# Designing a minibinder against an eel Rieske domain

The binder covered a patch of strands and loops on a Rieske domain-containing protein from the European eel, Anguilla anguilla. This surface offered prolines, a valine and aromatic rings to pack against, interspersed with lysines. All structures and binding outcomes here were computed, not measured in the lab.

Target sequence: MSAEDKAEAPSSASPPPSSYFIGKKDEIIEAGRVTKLVNNREVLVLHHDGVFHAMDMRCYHSGGILFYGDIEEFNGRLCIVCPWHKYKITLAEGEGLYQSVDPKEKPPKPRWRSKGVKQRIHRAIEVDDDIFVEFNDTPGPIESDVYQTESFRARARAKLEKPPVNTTKK

Starting binder, 64 residues: SMTKKELKLVAKLLVENDEPASIEDILEEYKDSEDYQDVVEFYEEAFKEYDPKGLAMFEALLNQ

Modelled complex:
């Protein structure tokens, strides 16, 4: 029996005060990813190659559902690809990658560029067997912010329930 | 002049990047070409996939 004043550190550390519980680490790893509405912000948390990433769930372009996005590498940068319009968002920075082209060049020569930060990236935090998210408080606007209102979520729900055909009848 | 593959790639990229002046230049370049209908279709497909709100602007460009 040790006679030390200080017992061993608690096995469960406290998360930062400004963070929010997302789920169990093993469950997120098994599923690959999870989406959750916490503190009025819809976040995507995903696990890829031993790293947890967190970001705004709705794509900055038109609010596409990044939960269904593929993880791919472009120009040496790991991205999630929005399933709606194939926008490429870097996992680490939230930058919108694209290929520019000058149509006056013959033949055309696409070049990789960045639109800068467009998707808010948050910090995924592992505390024991739990995953938390600490929101990125960088002053806005960052374009994905526009999809983090109750009014947007209500409109998005209504659109998902409508038929995809947009026809006008007499 | 560009091949059909190159025209389709350029259409995708110019629509994705919101570059209507460059789109207008391509339409003018190809308006008398045998490929014009294909060019128009490439832009219609690209707008539907990448910028559906821009179809009205594209239709206006076609009618200049």
């Amino acid at each position: 029996m040790s006679a030390e004043d200080k017992a061993e550190a608690p096995s469960s550390a406290s998360p930062p005060p400004s963070s929010y519980f997302i789920g169990k680490k093993d469950e997120i790893i098994e599923a690959g990813r999870v989406t959750k509405l916490v503190n009025n912000r819809e976040v995507l948390v995903l696990h890829h190659d031993g790293v947890f990433h967190a970001m705004d769930m709705r794509c900055y372009h038109s609010g596409g559902i990044l939960f269904y996005g593929d993880i791919e590498e472009f120009n040496g940068r790991l991205c999630i690809v929005c399933p709606w319009h194939k926008y490429k968002i870097t996992l680490a920075e939230g930058e919108g990658l694209y290929q520019s082209v000058d149509p006056k060049e013959k033949p055309p020569k696409p070049r990789w560029r960045s639109k800068g930060v467009k998707q808010r990236i948050h910090r995924a935090i592992e505390v024991d067997d739990d995953i938390f998210v600490e929101f990125n408080d960088t002053p806005g606007p960052i374009e994905s912010d526009v999809y983090q209102t109750e009014s947007f979520r209500a409109r998005a729900r209504a659109k998902l329930e409508k038929p995809p055909v947009n026809t006008t009848k007499k | 002049s560009m091949t059909k593959k190159e025209l389709k790639l350029v259409a995708k990229l110019l629509v994705e990047n919101d570059e209507p002046a460059s789109i207008e230049d391509i339409l003018e370049e190809y308006k008398d070409s045998e490929d014009y209908q294909d060019v128009v279709e490439f832009y219609e497909e690209a707008f539907k996939e990448y910028d559906p709100k821009g179809l009205a602007m594209f239709e206006a460009l076609l009618n200049q």

The binder's first helix supplied most of the initial interface, with Glu6, Leu9, Val10, Leu13 and Leu14 lying against the target's Val101 and nearby prolines. On the second helix, Glu29 formed a salt bridge with target Lys106. This design was the first running best.

## 1. Glu16 to Arg, Tyr50 to Phe

This variant brought no predicted gain or loss. The binder's Glu16 had grazed target His85 and Tyr87, whereas Arg made no lasting contact. Position 50, now without its hydroxyl, left target Lys86 for Pro107, Pro108 and Lys109 in a different pose. Neither substitution was kept.

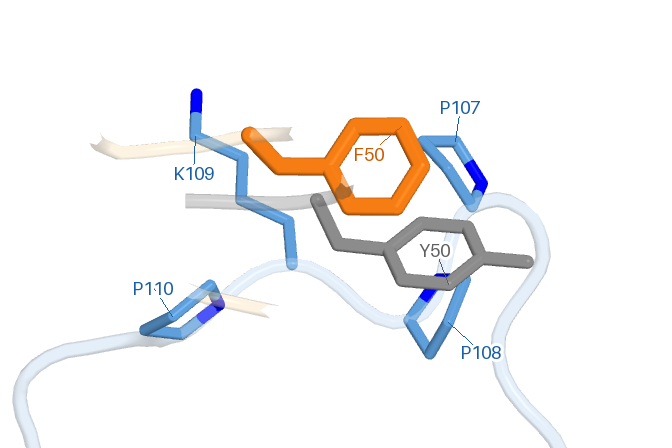
Tyr50 to Phe near target Pro107 to Pro110, with the old binder overlaid on the new pose (old side chain gray, new orange, target blue). The close-ups each come from a single predicted structure, whose polar contacts are dashed; only those that persist from model to model count as bonds in the text.

## 2. Leu13 to Met

According to the model, Leu13 to Met likely had no effect on binding. Leucine had nestled against target Gln99, Val101 and Pro110, while the more flexible methionine only brushed Val101 in another pose. The lost packing did not explain the even result, and leucine stayed.

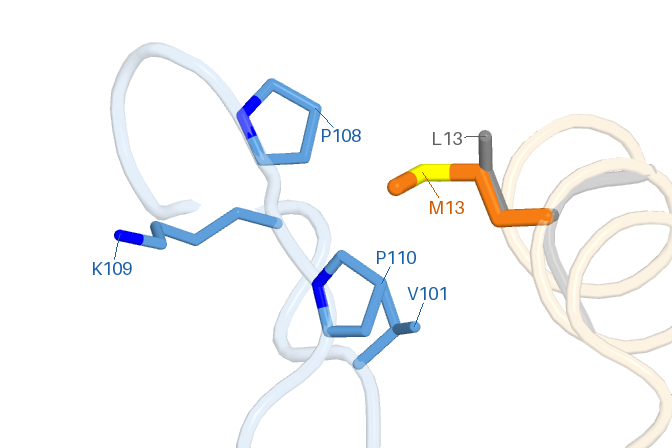
Leu13 to Met near target Val101 and Pro108 to Pro110, with the old binder overlaid on the new pose.

## 3. Glu6 to Val, Pro52 to Tyr

With these substitutions, the binder was expected to bind far less readily. Glu6 had rested on target Pro108, and Pro52 had lightly touched target His85. The binder docked differently, and neither replacement held a contact. Valine's poor fit to helices or the loss of proline's rigidity may have contributed.

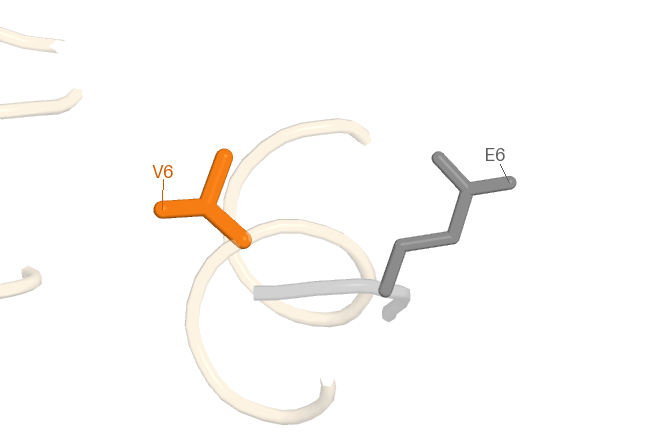
Glu6 to Val, with the old binder overlaid on the new pose and no target residue close enough to draw.

## 4. Leu14 to Tyr, Glu16 to Leu

This pair probably made a much worse binder, going by the prediction. Leu14 had lain against target Val101 and Pro103; tyrosine met Ser100 and Val101 and hydrogen-bonded to the latter's backbone. Leu16 found no partner. The pose shifted, pulling the binder's Met2 and Val10 off target Pro108, perhaps to accommodate the larger ring.

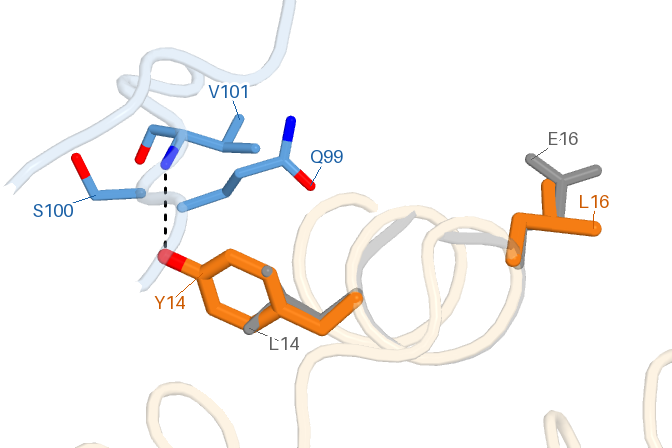
Leu14 to Tyr and Glu16 to Leu with target Gln99, Ser100 and Val101, the old binder overlaid on the new pose.

## 5. Asn17 to His

Asn17 to His left predicted binding about level with the running best. Asparagine had leaned on target Tyr98 and hydrogen-bonded to the backbone of Gln99. Histidine did neither in its new pose, suggesting that the design could manage without those contacts. It was not kept.

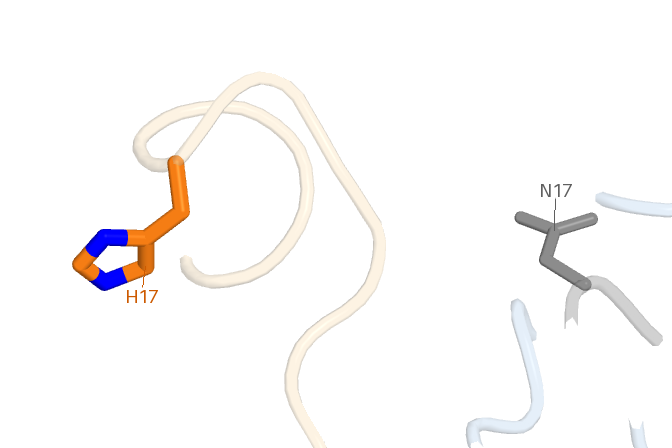
Asn17 to His, with the old binder overlaid on the new pose and no target residue close enough to draw.

## 6. Leu9 to Tyr, Val10 to Ser

This variant was dropped, with much poorer predicted binding. The binder's Leu9 and Val10 had covered target Pro110 and Pro108, respectively. Bulkier tyrosine and small, polar serine may have spoiled that nonpolar fit, but the model found no reliable placement from which to judge.

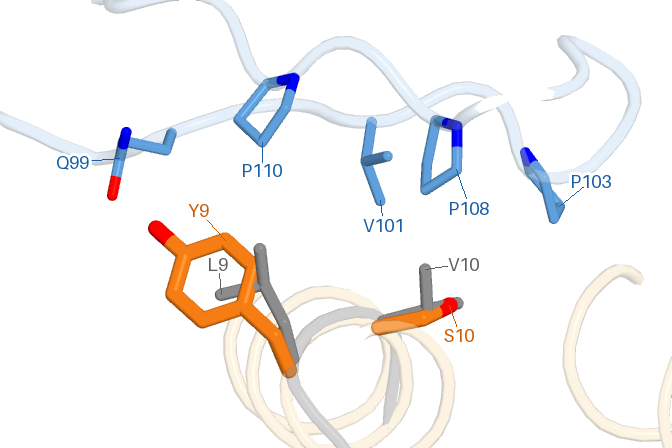
Val10 to Ser and Leu9 to Tyr, overlaid on the earlier design's pose with target Gln99, Val101, Pro103, Pro108 and Pro110.

## 7. Leu14 to Ile, Asn17 to Phe

The model suggested that these substitutions left binding essentially unchanged. In a different pose, position 14 kept its contact with target Pro103 but exchanged Val101 for Lys104. Phe17 had no polar side chain to replace asparagine's hydrogen bond and made no steady contact. The starting design remained the running best.

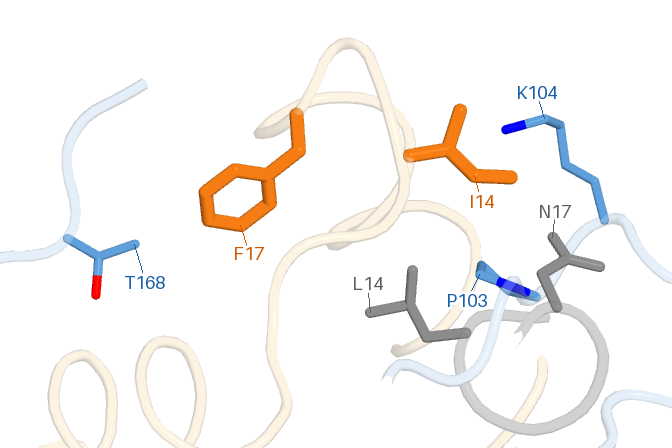
Leu14 to Ile and Asn17 to Phe with target Pro103, Lys104 and Thr168, the old binder overlaid on the new pose.

## 8. Met2 to Trp, Asn17 to Tyr

Carrying these substitutions, the binder was predicted to bind less readily. Met2 had lain against target Lys106 and Pro108, but bulky tryptophan only skimmed Pro103 and Lys106 in a new pose. Tyr17 lost asparagine's contacts. Since the earlier rings at position 17 had been tolerated, tryptophan was the likelier cause, though it was never tested alone.

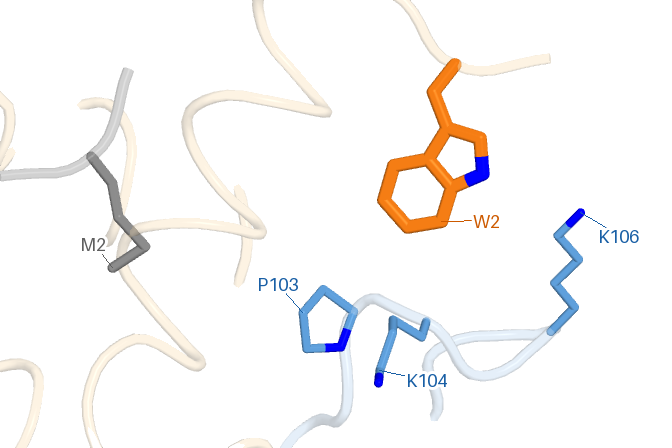
Met2 to Trp near target Pro103, Lys104 and Lys106, with the old binder overlaid on the new pose.

## 9. Val10 to Phe, Tyr50 to Arg

The computed verdict on this pair was a far worse binder. Phenylalanine may have crowded valine's spot on target Pro108, and arginine put a positive charge where tyrosine had met target Lys86. No trustworthy pose emerged, so both explanations remained guesses.

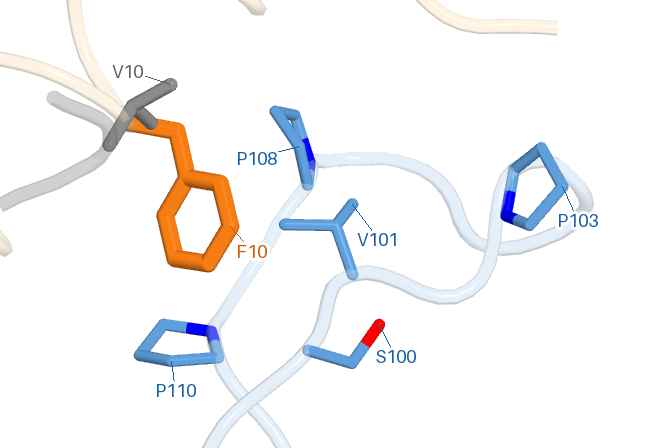
Val10 to Phe with target Ser100, Val101, Pro103, Pro108 and Pro110.

## 10. Glu16 to Met

Glu16 to Met improved predicted binding and became the running best. Where glutamate had only grazed the target, methionine settled against Tyr87 and made a backbone hydrogen bond with Lys115. Its flexible, uncharged side chain plausibly suited the aromatic ring.

Elsewhere, the binder's Val10 reached target Val101, Asp51 hydrogen-bonded to target His61, and Tyr50 traded packing on target Lys86 for a backbone hydrogen bond with Tyr87.

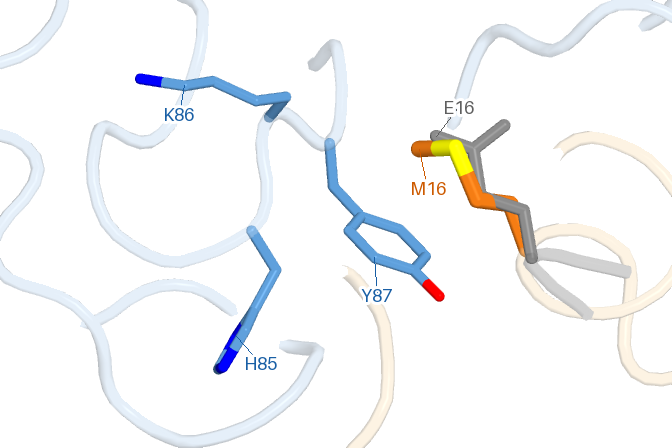
Glu16 to Met with target His85, Lys86 and Tyr87.

## 11. Ser22 to Thr

The Ser22 to Thr variant was predicted to bind far worse and was discarded. Threonine's extra methyl turned a glancing touch on target Pro103 into real packing. However, the binder's Met2 lost target Lys106, and both Asp51 and Lys53 lost hydrogen bonds to target His61. The added bulk may have disturbed how the binder sat.

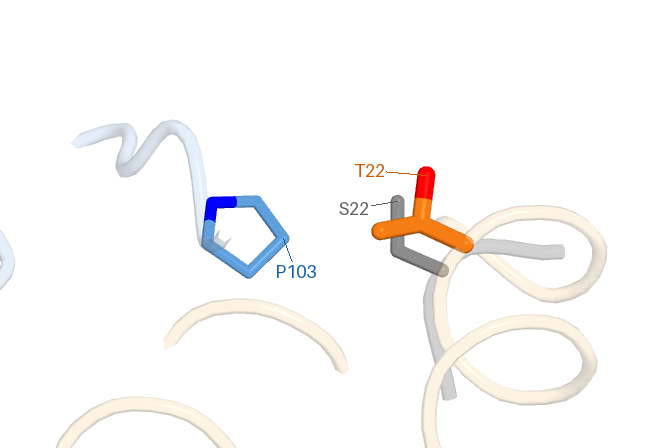
Ser22 to Thr with target Pro103.

## 12. Glu6 to Ile, Met16 to Leu

From what the model showed, these substitutions likely diminished binding. The pose changed, Ile6 lost target Pro108, and Leu16 kept neither of methionine's contacts with target Tyr87 and Lys115. Leucine's failure to engage, as in variant 4, hinted that position 16 needed more than hydrophobicity.

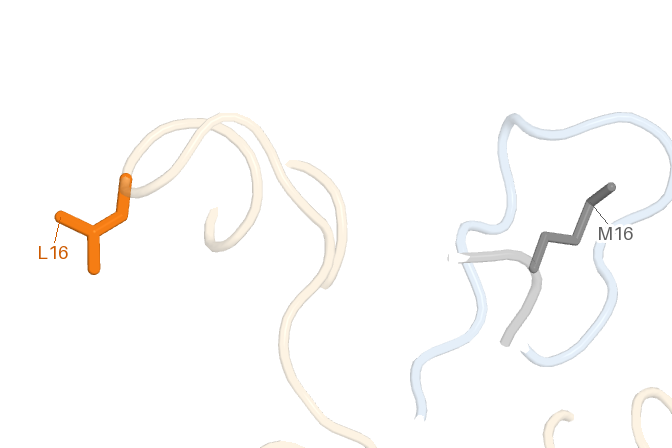
Met16 to Leu, with the old binder overlaid on the new pose and no target residue close enough to draw.

## 13. Ile26 to Pro

After Ile26 to Pro, the binder was expected to bind much less readily. Isoleucine had packed against target Pro103, a contact that vanished as the binder docked differently. Proline lacks a backbone NH for helical hydrogen bonding and probably distorted the second helix.

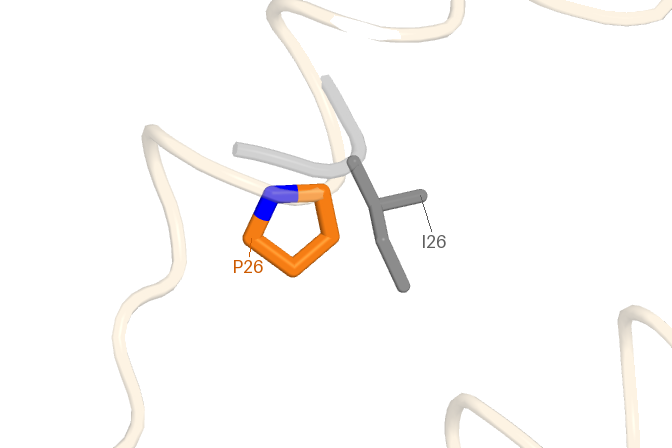
Ile26 to Pro, with the old binder overlaid on the new pose and no target residue close enough to draw.

## 14. Glu6 to Asp, Lys53 to His

In the model, this pair probably made a worse binder. The shorter Asp6 still reached target Pro108, and Leu9 gained packing on Pro110, but His53 lost lysine's hydrogen bond to target His61. The binder's Met16 and Tyr50 also let go of target Tyr87, suggesting that this side of the interface had loosened.

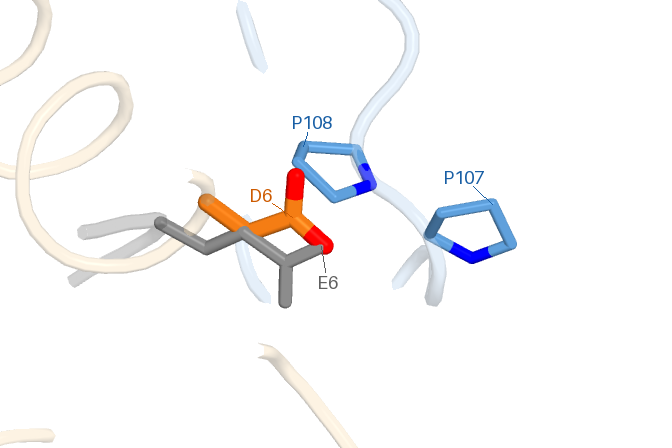
Glu6 to Asp with target Pro107 and Pro108.

## 15. Lys53 to Ile

Lys53 to Ile weakened predicted binding relative to the running best. Isoleucine's side chain could not hydrogen-bond to target His61, and the pose shifted. The binder's Met16 lost target Tyr87 and Lys115, Met2 lost Lys106, and Tyr50 returned to Lys86. Lysine's long, polar side chain apparently helped hold the arrangement together.

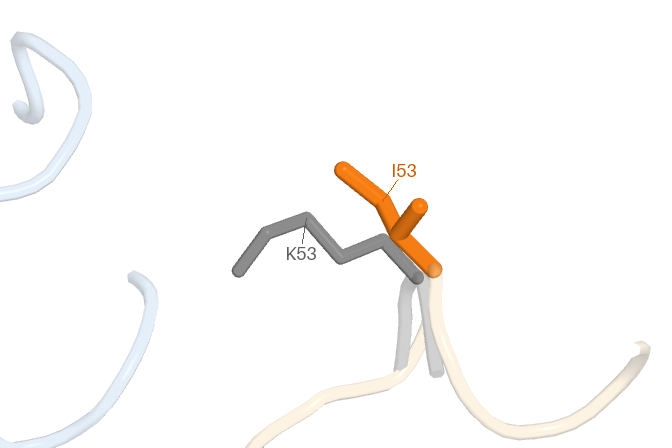
Lys53 to Ile, with the old binder overlaid on the new pose and no target residue close enough to draw.

## 16. Lys4 to Leu, Ile26 to Val

This variant was a keeper, predicted to bind better. Position 4, on the first helix, had no steady target contact before or after, while the smaller Val26 packed against target Pro103 as isoleucine had. The contacts did not explain the gain, and neither substitution could be credited alone. Both were carried forward.

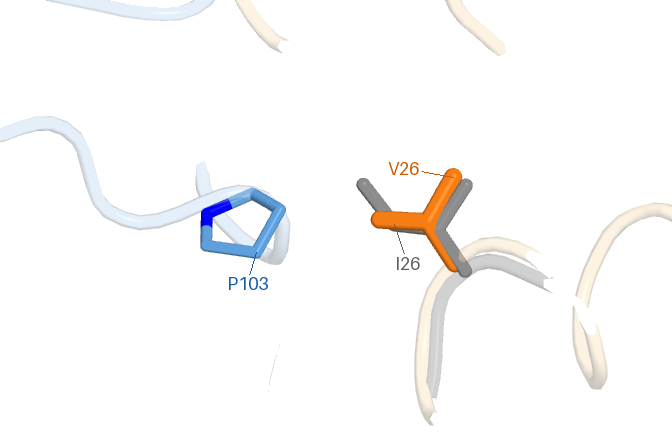
Ile26 to Val with target Pro103.

## What the predictions favored

The overall best design combined Lys4 to Leu, Glu16 to Met and Ile26 to Val. It had a confidently modelled interface and far better predicted binding than the start.

Final binder: SMTLKELKLVAKLLVMNDEPASIEDVLEEYKDSEDYQDVVEFYEEAFKEYDPKGLAMFEALLNQ

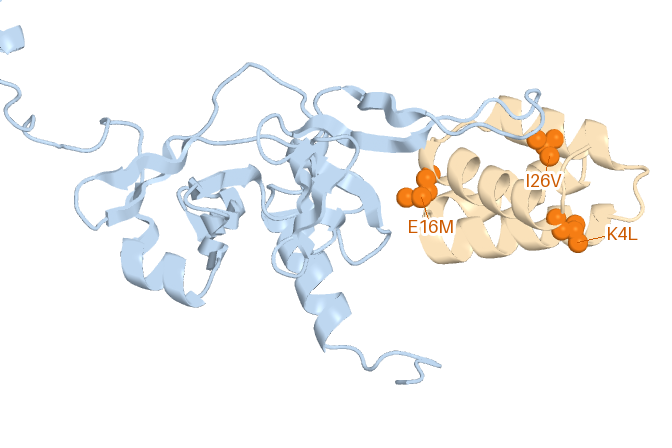
The final complex, with the target pale blue, the binder pale orange and side chains that differ from the start as orange spheres.

The predictions favored moderately sized nonpolar side chains at binder positions 2, 10, 13, 14 and 26, covering target Val101, Pro103, Pro108 and Pro110. Beside them, Glu6 rested on target Pro108 and Glu29 paired with target Lys106, although that salt bridge was never tested directly. On the other side, the model preferred Met16 against target Tyr87 and Lys53 hydrogen-bonded to target His61, supported by Tyr50 and Asp51. Asn17 made contacts but appeared replaceable.

The clearest things to avoid were threonine at binder position 22, proline at 26 and isoleucine at 53. Large aromatics at 2, 9, 10 or 14 and replacements for Glu6 also accompanied poorer predictions, though always alongside a second substitution.